A lone phenylalanine, the only aromatic residue in the site, sat on a helical surface among alanines, methionines and a scattering of charges. That surface belonged to an Hpt domain-containing protein from Alphaproteobacteria, and the binder facing it was a nanobody.

The target sequence, which may be one domain of the full protein: MTERPDQAGRGKGKKMLTNGRTKRRQASKTEAADPAIFDRAQLHQYTAGNGALERELIGLFLGQFAPIRAQLDAAQSGDDWKFAAHTLKGSARSIGAPKIAALAERLETMGYPGPKRRKQAILSELDRAMAAFAMEAEKVVG

The starting nanobody: DVQLVESGGGLVQPGGSLRLSCAASESIFIYDIMAWYRQGPGEQRELVAVIAGPTDTAYADSVKGRFTISRDNAKNMVYLLMSNLRPEDTAVYYCNRTLKGPWGQGTQVTVSS

Predicted complex (target, then binder):
């Protein structure tokens, strides 16, 4: 990625490449707050502003969505369903996609086969959230 | 190994319309996230439009309301309908599976009077 002007500032801080769990900064005390599509501050802190690392992690997350989404459609048991939903939830939490993680948790909790209309509504919302995430993430690493 | 070939670009006047096509060498799975990118002269490649799932879309603010991404999986095609084109839309346009290179040659869109 070519940034304008070049990556300047403190760009050489390597200490922020650790894989720690830094989700504690959550929106204070608002328990019912709508989760963000992309928690940029958390990803930025986590990667210490390393654009190459951010791009790599986002690419991996985006690349696994289609297989996981297909696994949700193809699920033939509660175990298959929960595995796919749980995997998506974990990946989304790791990348700073709390809205997607919340949707994945709703799918996981709903269980298999689940109410048809509710399932379709959550899956549609998930597809929209993923498209929005891709747009937001491209702005950050772009 | 999916290869993507862009076409449909050309020279168009401001306010005009074009439809870009992206042909895939293999079936595009309906849940693959497909995207159009563009790169203007001396600029970085930027994401313009995304389609996830069958019909869920997102757009860069600069093109929202003017561009429409769509897909036809039976034909292995992704499209970008561009309306009310502006000189700022001049760029080489690429389709891709969200940073899953390699990139194709793209298709040139030039908006000029």
């Amino acid at each position: 990625m070519t940034e304008r002007p070049d990556q300047a500032g403190r760009g050489k801080g390597k200490k922020m490449l650790t894989n720690g769990r830094t989700k504690r900064r959550q929106a204070s005390k608002t328990e019912a707050a709508d989760p963000a599509i992309f928690d940029r501050a958390q990803l930025h802190q986590y990667t210490a502003g390393n654009g190459a690392l951010e791009r790599e992690l986002i690419g991996l997350f985006l690349g696994q969505f289609a297989p996981i989404r297909a696994q949700l459609d193809a699920a033939q048991s509660g175990d298959d369903w929960k595995f796919a939903a749980h995997t998506l939830k974990g990946s989304a939490r790791s990348i700073g996609a709390p809205k997607i993680a919340a949707l994945a948790e709703r799918l996981e909790t709903m269980g298999y086969p689940g109410p048809k209309r509710r399932k379709q509504a959550i899956l549609s919302e998930l597809d929209r959230a993923m498209a929005a995430f891709a747009m937001e993430a491209e702005k950050v690493v772009g | 190994d999916v290869q993507l070939v862009e076409s449909g670009g050309g020279l168009v006047q401001p306010g005009g319309s074009l439809r870009l096509s992206c042909a895939a060498s293999e079936s595009i799975f309906i849940y693959d996230i497909m995207a159009w990118y563009r790169q203007g002269p001396g600029e970085q490649r930027e994401l313009v439009a995304v389609i996830a799932g069958p019909t869920d879309t997102a757009y860069a603010d600069s093109v929202k309301g003017r561009f429409t991404i769509s897909r036809d999986n039976a034909k292995n095609m992704v499209y970008l309908l561009m309306s009310n084109l502006r000189p700022e839309d001049t760029a080489v346009y690429y389709c891709n599976r969200t940073l899953k290179g390699p990139w194709g040659q793209g298709t040139q869109v030039t908006v000029s009077s």

Every structure and binding effect here was computed, so however plausible they look, none has been measured. Residues are numbered sequentially along each chain, not by an antibody scheme. Each variant was built on the best design so far, called the reference, and compared with it.

## Variant 1: tryptophan at 58

The first swap was A to W at position 58, in the binder's CDR2, where alanine rested against the target's A131 and M135. The resulting complex was predicted to bind less tightly than the reference.

The model could not place this variant with confidence, so there were no new contacts to read. Tryptophan was probably too large for a spot where a single methyl group already reached the helix.

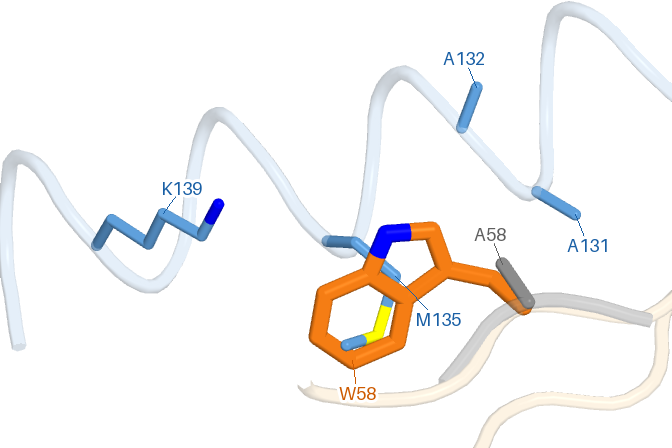
A to W at position 58, laid onto the earlier design's pose near the target's A131, A132 and M135, with the old side chain gray, the new one orange and target residues blue. Throughout, dashed lines are the polar contacts of just the one model drawn; only those that persist from model to model count as bonds in the text.

## Variant 2: leucine at 58

Next came A to L at position 58, replacing the same alanine beside the target's A131 and M135. The computed effect on binding was negative.

Again no reliable pose emerged. Leucine suits a methionine neighbor chemically, so its length or shape was the likelier problem.

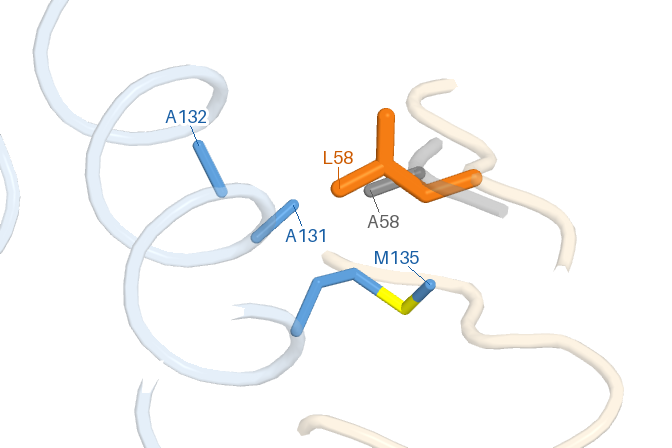
A to L at position 58, with the target's A131, A132 and M135.

## Variant 3: aspartate at 31

This swap was Y to D at position 31, in CDR1. The tyrosine lay across the target's A66, R69, A70 and D73 and made a hydrogen bond to D73. Per the model, the swap probably lowered affinity.

The variant's position on the target was uncertain. Aspartate could in principle pair with R69, but it gave up the ring's broad surface and may have brought a negative charge too near D73.

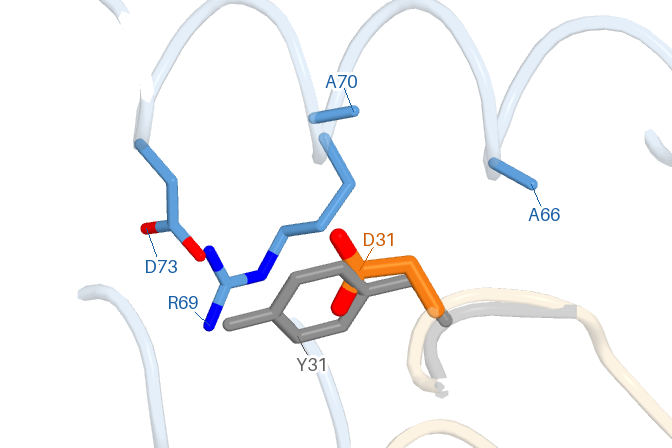
Y to D at position 31, laid onto the earlier design's pose beside the target's A66, R69, A70 and D73.

## Variant 4: valine at 52, phenylalanine at 99

Two swaps came together: A to V at position 52, in CDR2, and L to F at position 99, in CDR3. The alanine had touched only the target's A131, and the leucine only E138. The pair was predicted to be a strongly affinity-enhancing change, and this variant became the reference.

V52 kept A131 and added the target's F65, D127 and M130. F99 kept E138 and reached over to the target's I58, G59 and L62. Each larger side chain now bridged two helical stretches, which plausibly buried more nonpolar surface. How the gain divided between the swaps could not be told.

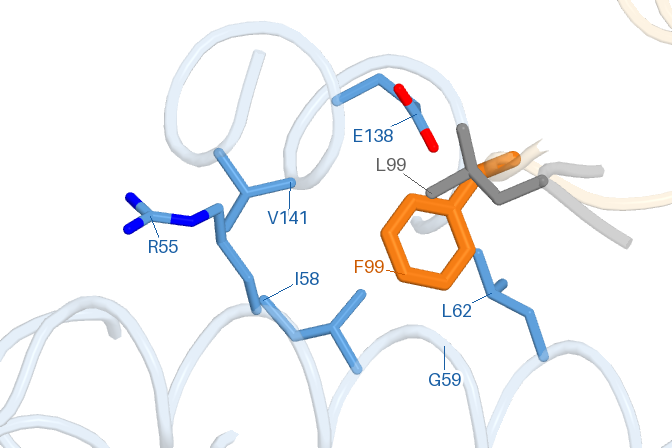
L to F at position 99, with the target's I58, G59, L62 and E138.

## Variant 5: leucine at 56

The swap was D to L at position 56, in CDR2. The aspartate had mixed company: it touched the target's D127 and R128, forming a salt bridge with the arginine while sitting close to the like charge of D127. The variant's modelled affinity was far lower than that of the reference.

No dependable pose was found. The salt bridge was necessarily gone, and a bulky, greasy side chain may have fitted poorly between charged residues.

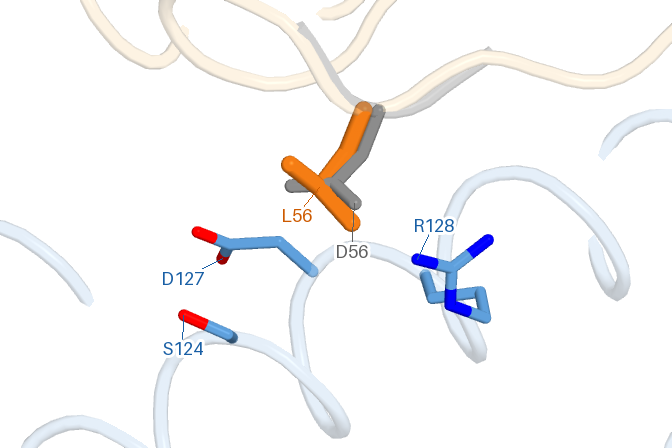
D to L at position 56, with the target's S124, D127 and R128.

## Variant 6: lysine at 56

D to K at position 56 reversed the charge of the binder residue facing the target's D127 and R128. This complex was predicted to bind far less tightly than the reference.

The lysine touched both residues and stretched on to hydrogen bond with the target's S124, but it formed no salt bridge with D127. It probably traded one repulsion for another, now with R128, while crowding in a long, flexible chain.

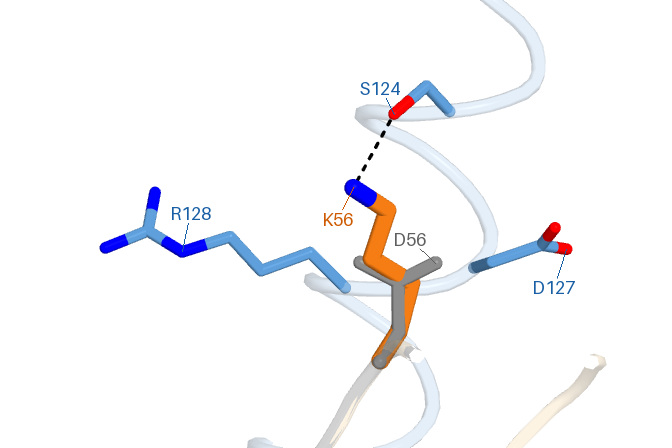
D to K at position 56, with the target's S124, D127 and R128.

## Variant 7: leucine at 33

Here the swap was I to L at position 33, in CDR1. In the reference, the isoleucine nestled against the target's L62, F65 and M130. The predicted effect on binding was strongly negative.

Leucine held on to F65 and M130 but lost L62. The two side chains are isomers, so the result suggested that shape mattered here: isoleucine branches right next to the backbone, and leucine one carbon farther out.

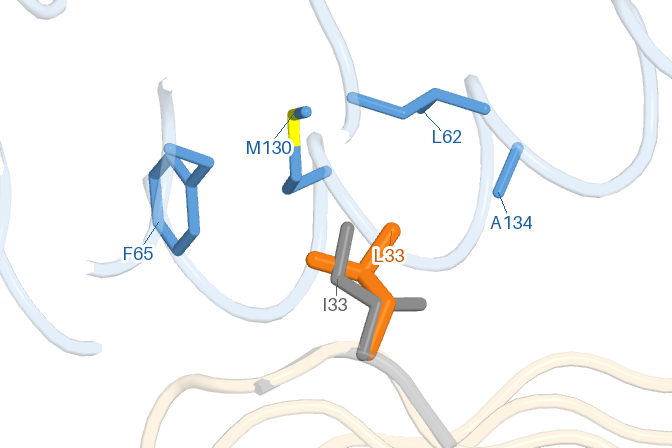
I to L at position 33, with the target's L62, F65 and M130.

## Variant 8: tryptophan at 50

V to W at position 50 replaced a CDR2 valine whose partner was the target's A131. According to the model, it probably cut affinity sharply.

The variant could not be placed convincingly. The binder's residues 50, 52 and 58 all converged on A131, which likely left no room for a double ring.

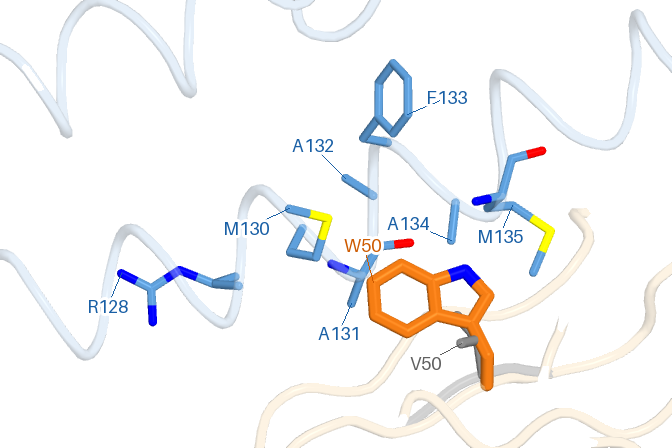
V to W at position 50, laid onto the earlier design's pose near the target's M130, A131, A134 and M135.

## Variant 9: threonine at 33

The swap I to T at position 33 returned to the isoleucine that met the target's L62, F65 and M130. It was computed to be a strongly affinity-reducing change.

There was no trustworthy pose to inspect. Threonine branches as isoleucine does, but it is shorter and carries a hydroxyl. Taken with the leucine result, this suggested that the patch needed isoleucine's shape and nonpolar bulk together.

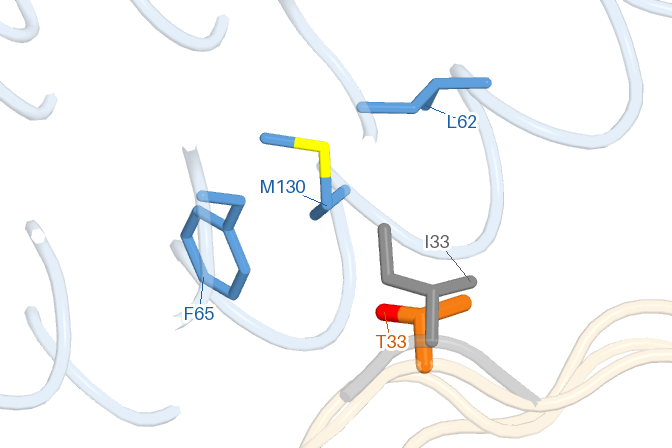
I to T at position 33, laid onto the earlier design's pose beside the target's L62, F65 and M130.

## Variant 10: phenylalanine at 31

Y to F at position 31 removed just a hydroxyl. In this reference, the tyrosine touched the target's A66, R69 and D73 and hydrogen bonded to both charged residues. The variant's predicted affinity fell far below that of the reference.

The model settled on no clear pose. Losing the hydroxyl's hydrogen bonding may have mattered in this particular design, but there were no contacts to confirm it.

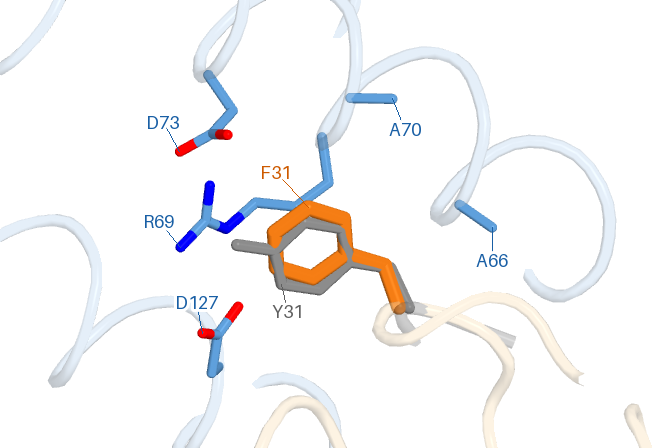
Y to F at position 31, with the target's A66, R69, A70 and D73.

## Variant 11: phenylalanine at 59, leucine at 99

This variant combined Y to F at position 59 with F to L at position 99. The binder's Y59 only grazed the target's M135, while F99 covered the target's I58, G59, L62 and E138. The complex was modelled as binding far less tightly than the reference.

The binder's F59 still just brushed M135. L99 retained only L62, and the binder's I33 lost touch with the target's F65. The contacts pointed to the missing ring at 99 as the likelier cause, though neither swap was tested alone.

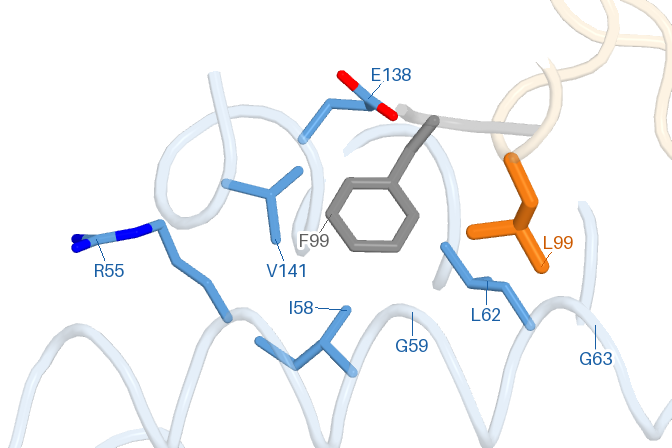
F to L at position 99, with the target's I58, G59, L62 and E138.

## Variant 12: glutamine at 31, leucine at 33

Y to Q at position 31 was paired with I to L at position 33. The tyrosine had lain along the target's A66, R69 and D73, and the isoleucine against L62, F65 and M130. Their joint effect on predicted binding was negative.

Q31 touched A66, R69 and A70 and kept a hydrogen bond to D73, but not to R69. L33 again missed L62, and the binder's F29 came away from the target's A70. The drop was milder than with leucine alone, for reasons the contacts did not make clear.

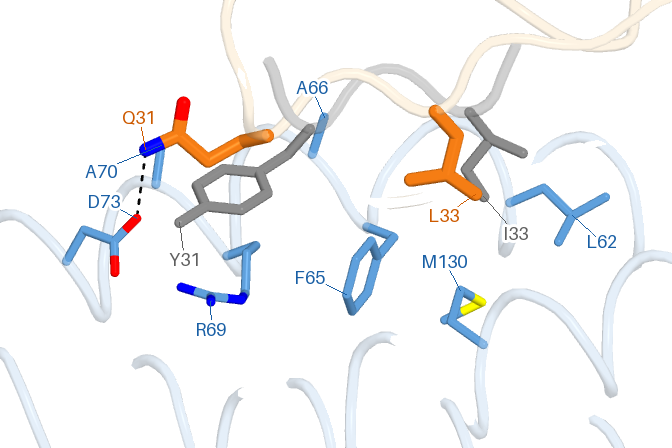
Y to Q at position 31 and I to L at position 33, with the target's L62, F65, R69, D73 and M130.

## Variant 13: alanine at 56

D to A at position 56 replaced the aspartate that sat near the target's D127 and formed a salt bridge with R128. Per the model, this probably boosted affinity, and the variant became the new reference.

Alanine still touched both residues, with neither the salt bridge nor the charge repulsion. The bridge was apparently worth less than the cost of holding an acid near D127. Since leucine and lysine had also removed that acid and fared poorly, small size seemed to matter too.

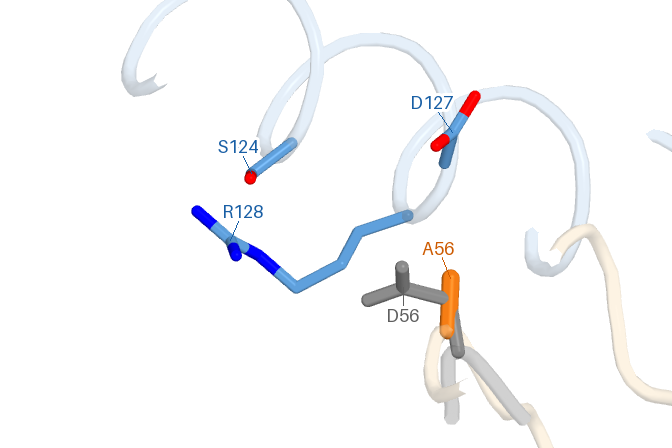
D to A at position 56, with the target's S124, D127 and R128.

## Variant 14: phenylalanine at 31 with alanine at 56

Y to F at position 31 was now made on the reference carrying A56. The tyrosine still touched the target's A66, R69 and D73, with hydrogen bonds to the last two. This time the swap was predicted to be roughly affinity-neutral, and the reference kept its tyrosine.

F31 lay against A66, R69, A70 and D73 without hydrogen bonding, so the ring alone appeared to suffice here. The same swap had been very costly alongside D56. The contacts did not explain the difference, a caution against assuming that an effect carries over between designs.

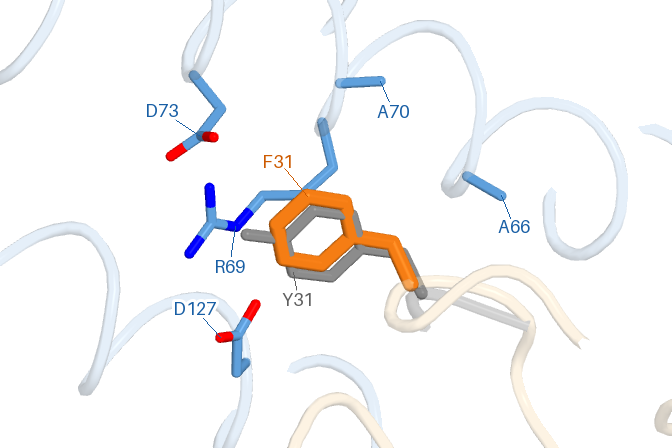
Y to F at position 31, shown beside the target's A66, R69, A70 and D73.

## Variant 15: valine at 58

A to V at position 58 enlarged the alanine facing the target's A131 and M135. The variant's computed affinity was higher, and it took over as the reference.

V58 kept both partners and added the target's A132. Elsewhere, the binder's Y37 met the target's E138 and F99 picked up the target's I58 and A137, while the binder's F29 left A66 and A70. Compact valine probably filled a shallow space that leucine and tryptophan overfilled, although those two had been tried on the starting design.

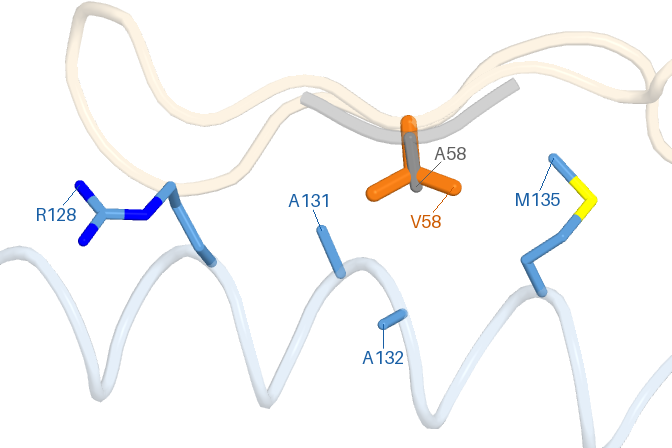
A to V at position 58, with the target's A131, A132 and M135.

## Variant 16: glutamate at 56, serine at 98

The swaps were A to E at position 56 and T to S at position 98, in CDR3. The alanine had touched the target's D127 and R128, and the threonine A134. The complex was predicted to bind much less tightly than the reference.

E56 restored a salt bridge with R128 and touched the target's S124 and D127. S98 left A134 and only skimmed the target's L62 and G63, while F99 gained A134 but lost the target's I58 and A137. Either the longer acid near D127 or the rearranged CDR3 could have been responsible.

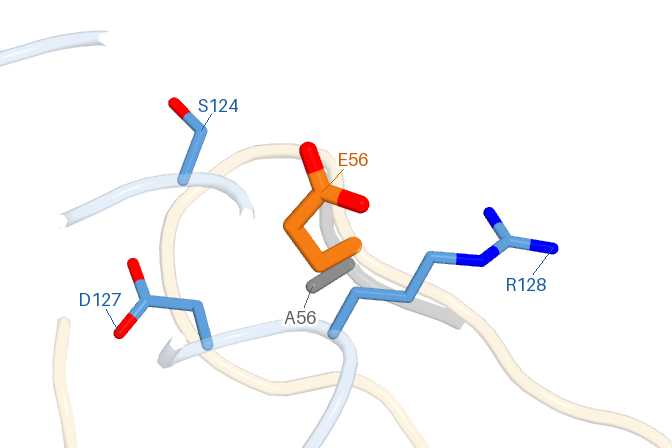
A to E at position 56, with the target's S124, D127 and R128.

## Variant 17: aspartates at 54 and 55

P to D at position 54 came with T to D at position 55. Neither of the original CDR2 residues had a lasting contact with the target. The predicted effect on binding was about neutral, so the reference stood.

The aspartates found no steady partners either, which probably explained why the added charge mattered so little.

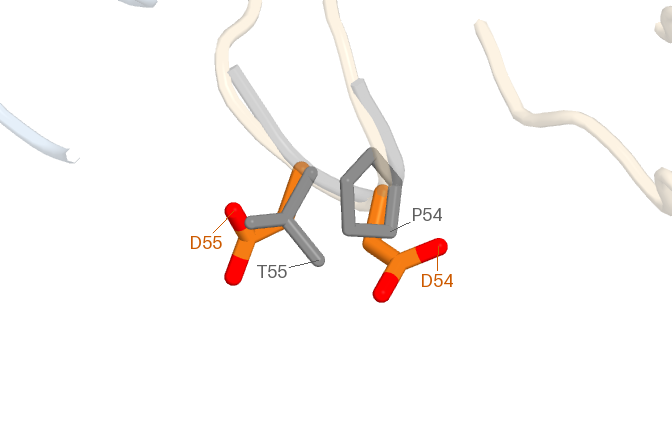
P to D at position 54 and T to D at position 55, with no target residue close enough to be drawn.

## What the target wants

The best design was variant 15, which carried V52, A56, V58 and F99. It had a confidently modelled interface and was predicted to bind far better than the starting nanobody.

Its sequence: DVQLVESGGGLVQPGGSLRLSCAASESIFIYDIMAWYRQGPGEQRELVAVIVGPTATVYADSVKGRFTISRDNAKNMVYLLMSNLRPEDTAVYYCNRTFKGPWGQGTQVTVSS

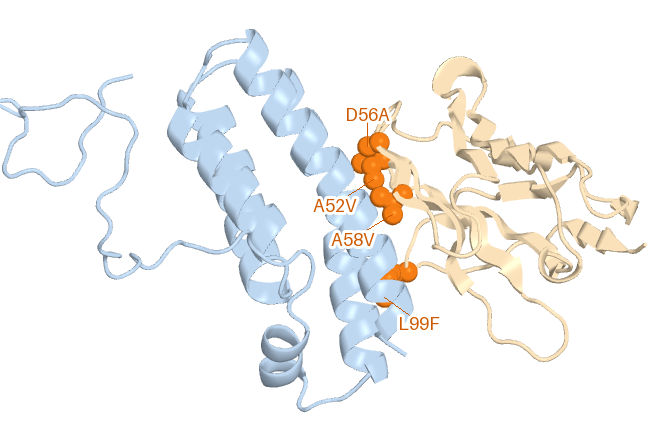
The whole final complex, with the target pale blue, the binder pale orange and the side chains that differ from the start as orange spheres.

The predictions favored a closely fitted nonpolar core. That meant isoleucine at binder position 33, against the target's L62, F65 and M130, and compact valines at 50, 52 and 58 around the target's A131. Phenylalanine at 99 spanned from the target's R55, I58, G59 and L62 to A137 and E138, with a backbone hydrogen bond to E138. In support, the binder's T98 met A134, its framework L47 met M135 and E138, and its Y37 hydrogen bonded to E138.

At the charged edges, they favored an aromatic ring at binder position 31, with tyrosine the safer choice for its hydrogen bonds to the target's R69 and D73. Position 56 did best with small, neutral alanine beside the target's D127 and R128, while 54 and 55 tolerated aspartates.

They disfavored tryptophan at 50, leucine or tryptophan at 58, leucine or threonine at 33, aspartate at 31, and bulky or charged side chains at 56, even ones offering a salt bridge.